The target is an arsenate reductase from Bacteroidota, possibly just one domain of the protein. Its site is a mostly helical surface where leucines lie among charged and polar side chains, and the binder is a nanobody of 123 residues.

Target sequence: MEDKIYHLSTCDTNRKILAEVKPGKKVKQINIKENNISEEDLDYVAEQLGGYEQVFSRKAQKYRKLGLHERELSEQEIKQLILEEYTFLKRPVSIINGKAFAGYTKEMVEGLKAELHAKKK

Starting nanobody: QVQLVESGGGLVQAGGSLRLSCAASESTISGYTRGWFRQAPGPEREFVATIFPKNGFTYYRNSVKGRFTISRDNAKNTVYLQMNNMKPEDTAVYYCAAWSSLFGDLRGGFDYWGQGTQVTVSS

In silico complex, binder last:
Amino acid sequence: MEDKIYHLSTCDTNRKILAEVKPGKKVKQINIKENNISEEDLDYVAEQLGGYEQVFSRKAQKYRKLGLHERELSEQEIKQLILEEYTFLKRPVSIINGKAFAGYTKEMVEGLKAELHAKKK
Amino acid sequence: QVQLVESGGGLVQAGGSLRLSCAASESTISGYTRGWFRQAPGPEREFVATIFPKNGFTYYRNSVKGRFTISRDNAKNTVYLQMNNMKPEDTAVYYCAAWSSLFGDLRGGFDYWGQGTQVTVSS
Repeated sequence: MEDKIYHLSTCDTNRKILAEVKPGKKVKQINIKENNISEEDLDYVAEQLGGYEQVFSRKAQKYRKLGLHERELSEQEIKQLILEEYTFLKRPVSIINGKAFAGYTKEMVEGLKAELHAKKK
Repeated sequence: QVQLVESGGGLVQAGGSLRLSCAASESTISGYTRGWFRQAPGPEREFVATIFPKNGFTYYRNSVKGRFTISRDNAKNTVYLQMNNMKPEDTAVYYCAAWSSLFGDLRGGFDYWGQGTQVTVSS
């Protein structure tokens, strides 16, 4: 599994996280506006984190206008929404040493940083 | 300048069917997400159905799921709403919309709207 970080290059939070964790040259950084998450990577991250719900963002302005808040979405519906539209993906999403991270909580950012630098001792 | 034109509205008996069409004036809309909204008397348009451009994923308001089907014909730049088993509560002006991004403009980001077509379901 290739080490990679999916991010949005115009997002200040994502830029600050990347500056803090310092992924290094070997980690592929993918701007989700240009290349959304692949189905294979989405499935992998969702499995590790306990479902597509764990990588789904409700922050898009159209989330409420499409009525998505009015009912529970199935896991398959969430998967398809993320694949259709990058704004539904929590960001950043990382696969580092086969471990998945999603979002910008302190726990996730600290875990990502620790995994990126585990080899340095 | 893209224009969306709805057609197919009218009066139908409860339990009946109608098919709405939404034709777009330009093929540049082929990569856009398309949807149907409706407005009964009241302040807000409510979401009805969406069809996404890449894999053709569709999403429906719960109250119409199983009764309504959104589809598209890219060669004609047209989106359809097949409405079956209609109920009096489906009575509304139906609007089609198109958008290319889910990130907002000042109003929450639907790029184009049609002018609407009236659908009336009598009991």

Numbering runs sequentially along each chain and follows no antibody scheme. All structures and outcomes here are computed, not measured. Every replacement is made in the nanobody, on the running best, and is judged against that design.

## F52Y+Y59R

In CDR2, F52 rests on the target's L81 and E84, while Y59 lies against its L68, R71 and L73 and hydrogen-bonds to R71. What does F52Y+Y59R do?

Computed binding goes down, and no reliable pose emerges. An arginine beside the target's R71 may be repelled, though the added hydroxyl at 52 could also be responsible.

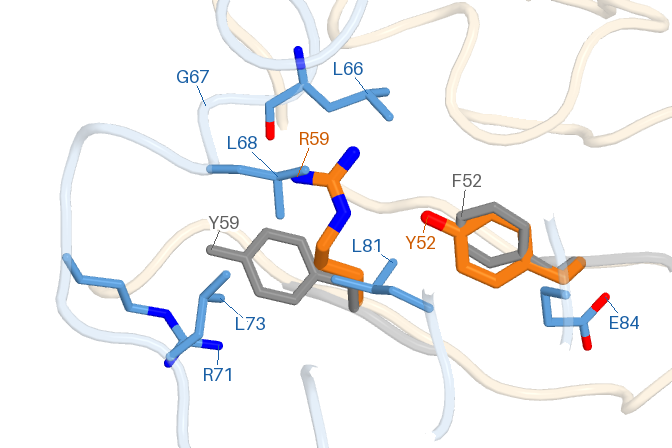
Y59R and F52Y, overlaid on the earlier pose near target L68, R71, L81 and E84, with old side chains gray, new ones orange and target residues blue. Dashes in these pictures mark polar contacts in a single prediction; the discussion ignores those that don't recur across predictions.

## L102I+G109Y

In CDR3, L102 contacts the target's K62, E85 and F88, and G109 makes a backbone hydrogen bond to K62. How does L102I+G109Y fare?

Predicted binding is reduced, and the pose is uncertain. Earlier branching at 102 or a ring replacing glycine might crowd the loop.

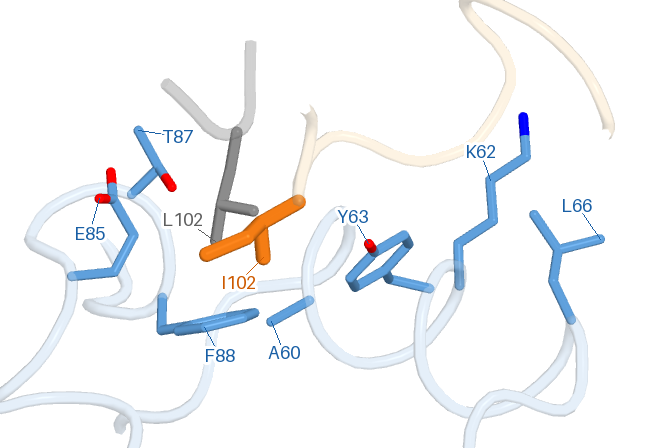
L102I near target K62, E85 and F88.

## Y59E

Y59 covers the target's L68 and L73 and bonds to its R71. What happens when Y59E offers that arginine an opposite charge?

Computed binding goes down, without a dependable pose. Perhaps a charge is poorly tolerated beside those leucines, whatever it might gain from R71.

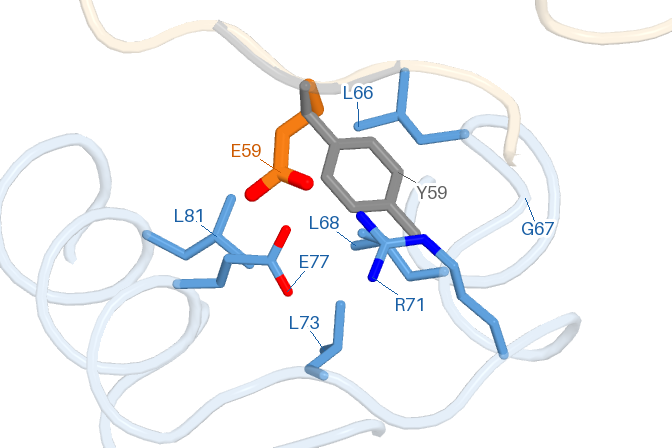
Y59E, overlaid on the earlier pose near target L68, R71 and L73.

## G56R+G104Q

G56 in CDR2 and G104 in CDR3 make backbone hydrogen bonds to the target's E84 and Q61, respectively. What comes of G56R+G104Q?

The pair reduces predicted binding and leaves the placement unsettled. Glycine allows backbone angles that other residues resist, so either loop may have lost its shape.

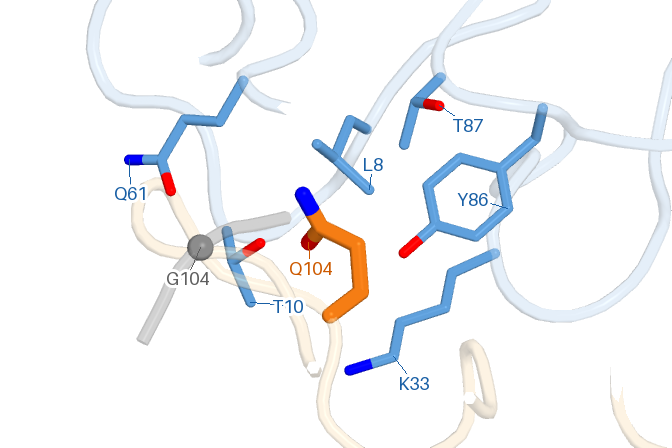
G104Q near target Q61, Y86 and T87.

## L102G+R107E

L102 sits against the target's K62, E85 and F88, while R107, also in CDR3, only grazes its K65. Where does L102G+R107E lead?

Computed binding goes up sharply, and this variant becomes the running best. G102 lightly touches target E85, Y86 and T87, and E107 brushes target Q61 and K65. The binder's S101 gains a hydrogen bond to E85, while its N62 stops packing on target R71. Glycine may let the loop settle, and glutamate may suit the nearby target lysines, but their contributions cannot be separated.

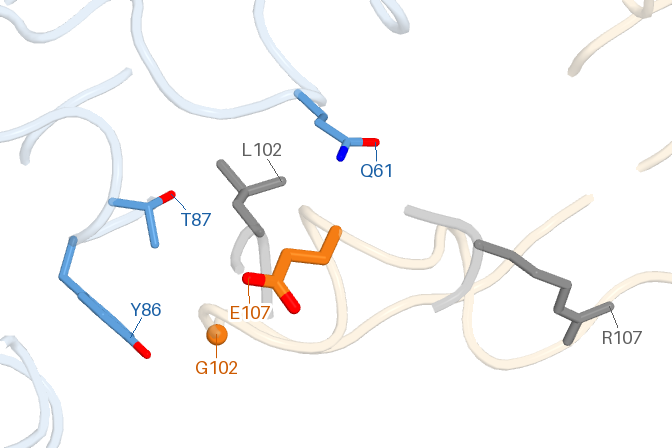
L102G and R107E near target Q61, Y86 and T87, with the old binder overlaid on the new pose.

## G102L+L106D

G102 skims the target's E85, Y86 and T87, and L106, further along CDR3, skims Q61. What follows from G102L+L106D?

Predicted binding is reduced. L102 hardly reaches target K33 and Y86, and D106 finds no lasting partner, though the binder's Y59 gains a hydrogen bond to target R71. Leucine does not recover its original packing, which hints that this loop arrangement favors glycine, but aspartate may contribute.

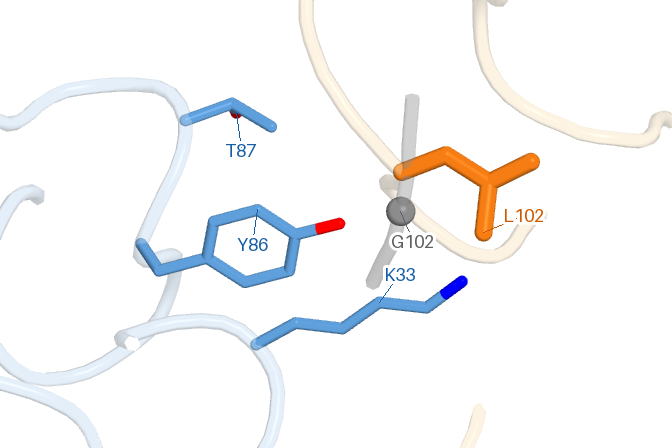
G102L near target K33, Y86 and T87.

## F57Y+S101G

F57 in CDR2 lies across the target's E77, Q80 and L81. S101 bonds to its E85 and rests on Y86. How does the complex respond to F57Y+S101G?

Computed binding goes down steeply, with no trustworthy pose. Glycine removes the serine hydroxyl, and tyrosine adds one where there may be no room. Either could explain the result.

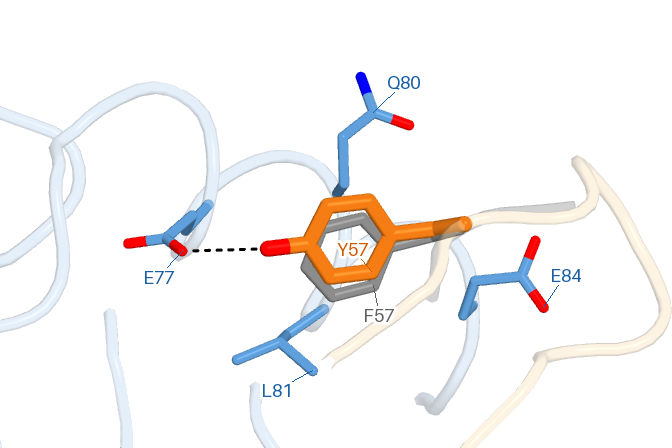
F57Y near target E77, Q80, L81 and E84.

## F52Y+L106R

F52 contacts the target's L81 and E84, and L106 just reaches Q61. What is the effect of F52Y+L106R?

Predicted binding is reduced. Y52 keeps both contacts, while R106 has no stable partner. The binder's Y59 gains a bond to target R71, and its F110 gains packing on target L66. These contacts do not explain the decline.

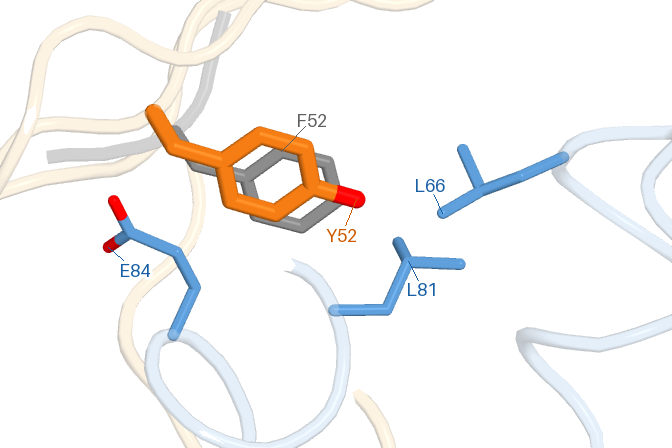
F52Y near target L66, L81 and E84.

## G102S+L106S

G102 has only faint contact with the target's E85, Y86 and T87, as L106 has with Q61. What do the two serines of G102S+L106S bring?

Computed binding goes down. S102 packs on Y86, S106 still grazes Q61, and the binder's N62 again packs on target R71. However, S101 loses its bond to E85, so even a small side chain at 102 may disturb its neighbor, although 106 changes too.

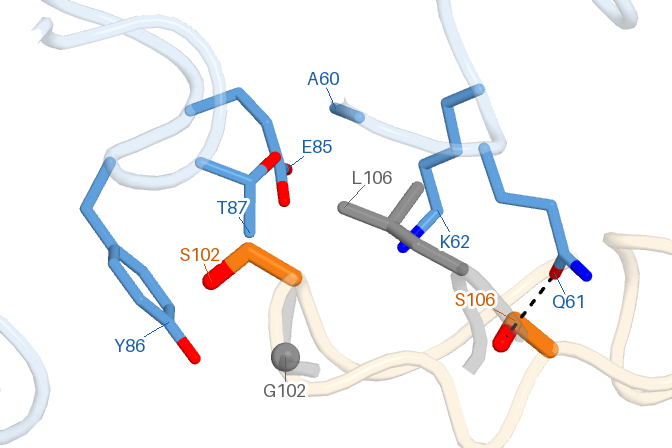
G102S and L106S near target Q61, E85, Y86 and T87.

## F57S+S101T

F57 spans the target's E77, Q80 and L81, while S101 engages E85 and Y86. What should we expect from F57S+S101T?

Predicted binding is greatly reduced, and no convincing pose is found. Serine cannot cover the surface a ring does, and threonine's extra methyl may crowd position 101. The two effects remain entangled.

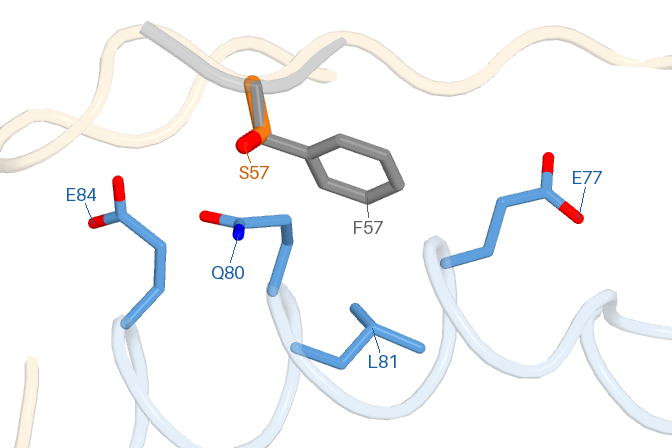
F57S near target E77, Q80, L81 and E84.

## K54I

K54 in CDR2 hydrogen-bonds through the backbone to the target's E84. What happens when K54I trades its positive charge for a branched hydrocarbon?

Computed binding goes up, making this the running best. I54 keeps the bond and packs on E84. The binder's F57 adds both packing and a backbone bond to E84, and its Y59 bonds to target R71. Lysine had no salt bridge to lose, and isoleucine probably helps seat the loop around the glutamate.

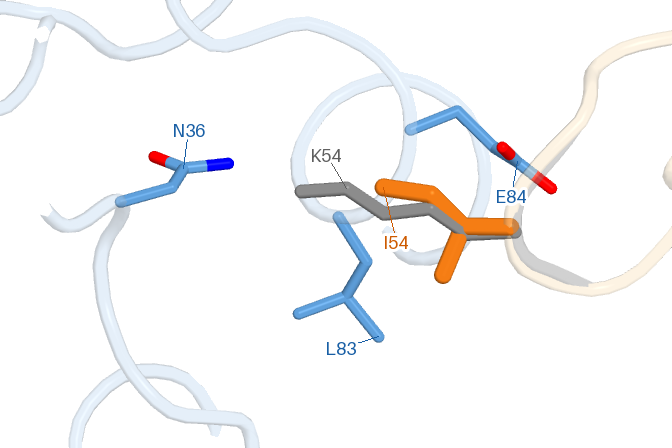
K54I near target N36, L83 and E84.

## N55T

Next along CDR2, N55 hydrogen-bonds to the target's Q80 and makes a backbone bond to E84. How does N55T compare?

It reduces predicted binding. T55 keeps both bonds and adds another to E84, while the binder's R61 gains a salt bridge to target E70 and its D105 packs on target T87. Yet G56 and F57 lose their backbone bonds to E84, and F57 its packing there. Threonine's branching likely distorts the turn, outweighing the gains.

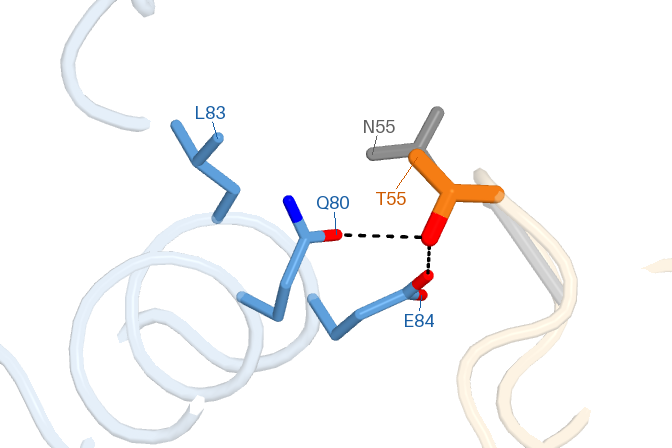
N55T near target Q80, L83 and E84.

## F52V

F52 presents its ring to the target's L81 and E84. What does the smaller, still nonpolar side chain of F52V do?

Computed binding goes down by a wide margin, and the pose becomes unreliable. This single replacement suggests that hydrophobicity is not enough: the position seems to need the ring's reach.

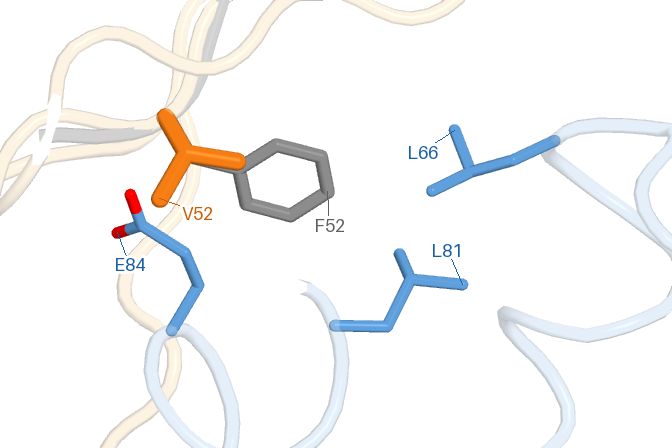
F52V, overlaid on the earlier pose near target L66, L81 and E84.

## Y59N+F103S

Y59 lies on the target's L68, R71 and L73 and bonds to R71. F103 in CDR3 now makes a backbone bond to target K62. How does Y59N+F103S turn out?

Predicted binding is improved, and the variant takes over as the running best. N59 retains the L68 contact and R71 bond and adds a bond to the backbone of target L66, while S103 keeps the K62 bond. The binder's N62 loses its bond to R71, but its F47 gains packing on target G67, and T50 and F52 on L66. A compact, neutral amide may allow a closer fit, though S103 could share the credit.

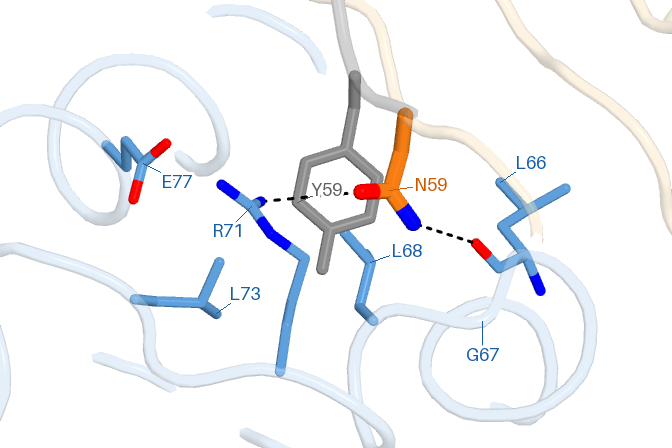
Y59N near target L66, G67, L68 and R71.

## L106H

L106 makes glancing contact with the target's Q61 and K65. What difference does L106H make?

Predicted binding is essentially unchanged, so the running best keeps leucine. H106 only brushes Q61, suggesting that this position lies at the rim and contributes little.

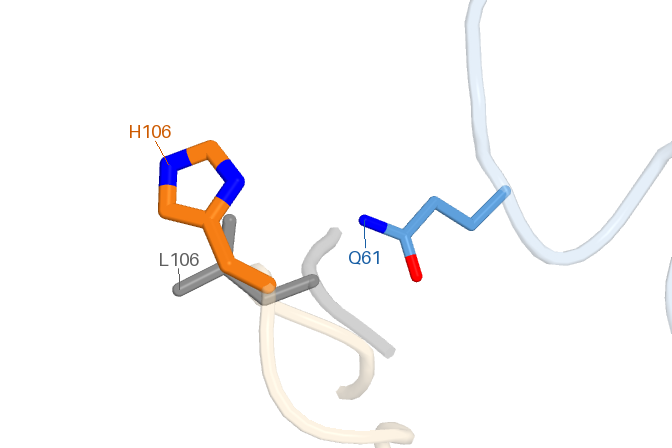
L106H near target Q61.

## F57R+F110E

F57 covers the target's E77, Q80, L81 and E84, with a backbone bond to E84. F110 in CDR3 rests on target K62 and K65. What happens when F57R+F110E sets opposite charges against both patches?

Computed binding goes down heavily, with no credible pose. The rings probably pack against the hydrocarbon portions of these side chains, a role that charge may not replace. Which loss matters more is unresolved.

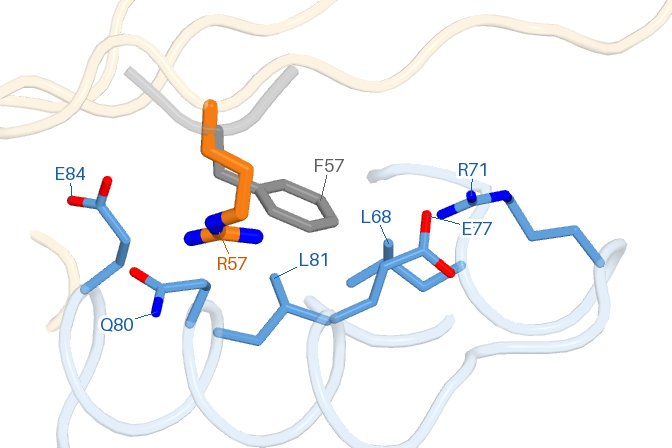
F57R, overlaid on the earlier pose near target E77, Q80, L81 and E84.

## G56V+G109P

G56 and G109 make backbone bonds to the target's E84 and K62, respectively. What results from G56V+G109P?

Predicted binding is much reduced. V56 scarcely meets E84, and P109 holds no persistent contact. The binder's S103 loses its K62 bond, and F110 comes away from target K62 and K65. Both replacements restrict the backbone, so either or both may bend their loops out of position.

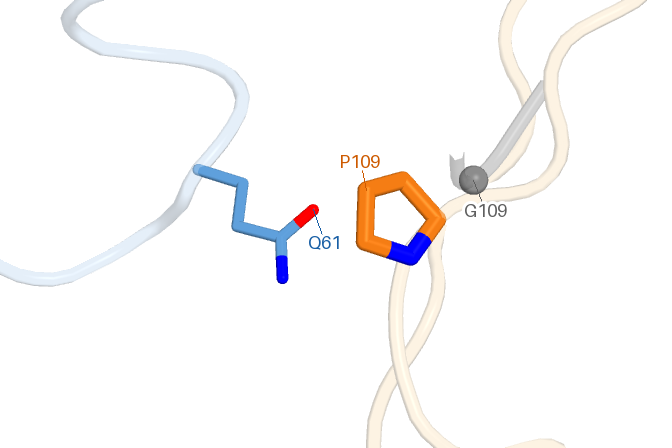
G109P near target Q61.

## What this target wants

The best design overall carries K54I+Y59N+L102G+F103S+R107E. Its predicted binding is greatly improved over the start, and its modelled interface is confident.

Final nanobody: QVQLVESGGGLVQAGGSLRLSCAASESTISGYTRGWFRQAPGPEREFVATIFPINGFTNYRNSVKGRFTISRDNAKNTVYLQMNNMKPEDTAVYYCAAWSSGSGDLEGGFDYWGQGTQVTVSS

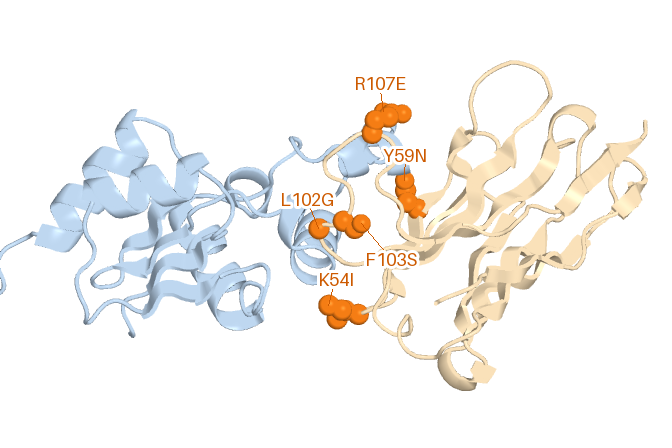
The whole final complex, with the target pale blue, the binder pale orange and side chains that differ from the start as orange spheres.

The predictions favor a CDR2 turn that holds the target's E84 through backbone bonds from positions 54 to 57, with isoleucine at 54, asparagine at 55 and glycine at 56. They also favor aromatic packing: the binder's F52 and F57 cover target L81, while F47, F52 and W99 gather around target L66. At binder position 59, a neutral hydrogen-bonding side chain suits the target's R71 and L66 backbone.

In CDR3, the favored design uses small residues at 101 to 103 to bond to target E85 and K62. G109 adds a backbone bond to K62, D105 adds one to target Q61, and F110 rests on target K62 and K65. Position 106 appears peripheral.

The predictions argue against shrinking F52, putting threonine at 55 or placing a charge at 59. They also discourage replacing F57, S101, F110 or the glycines at 56, 102 and 109, though that evidence comes from paired replacements. On this charged surface, loop shape and close packing appear to count for more than simply matching opposite charges.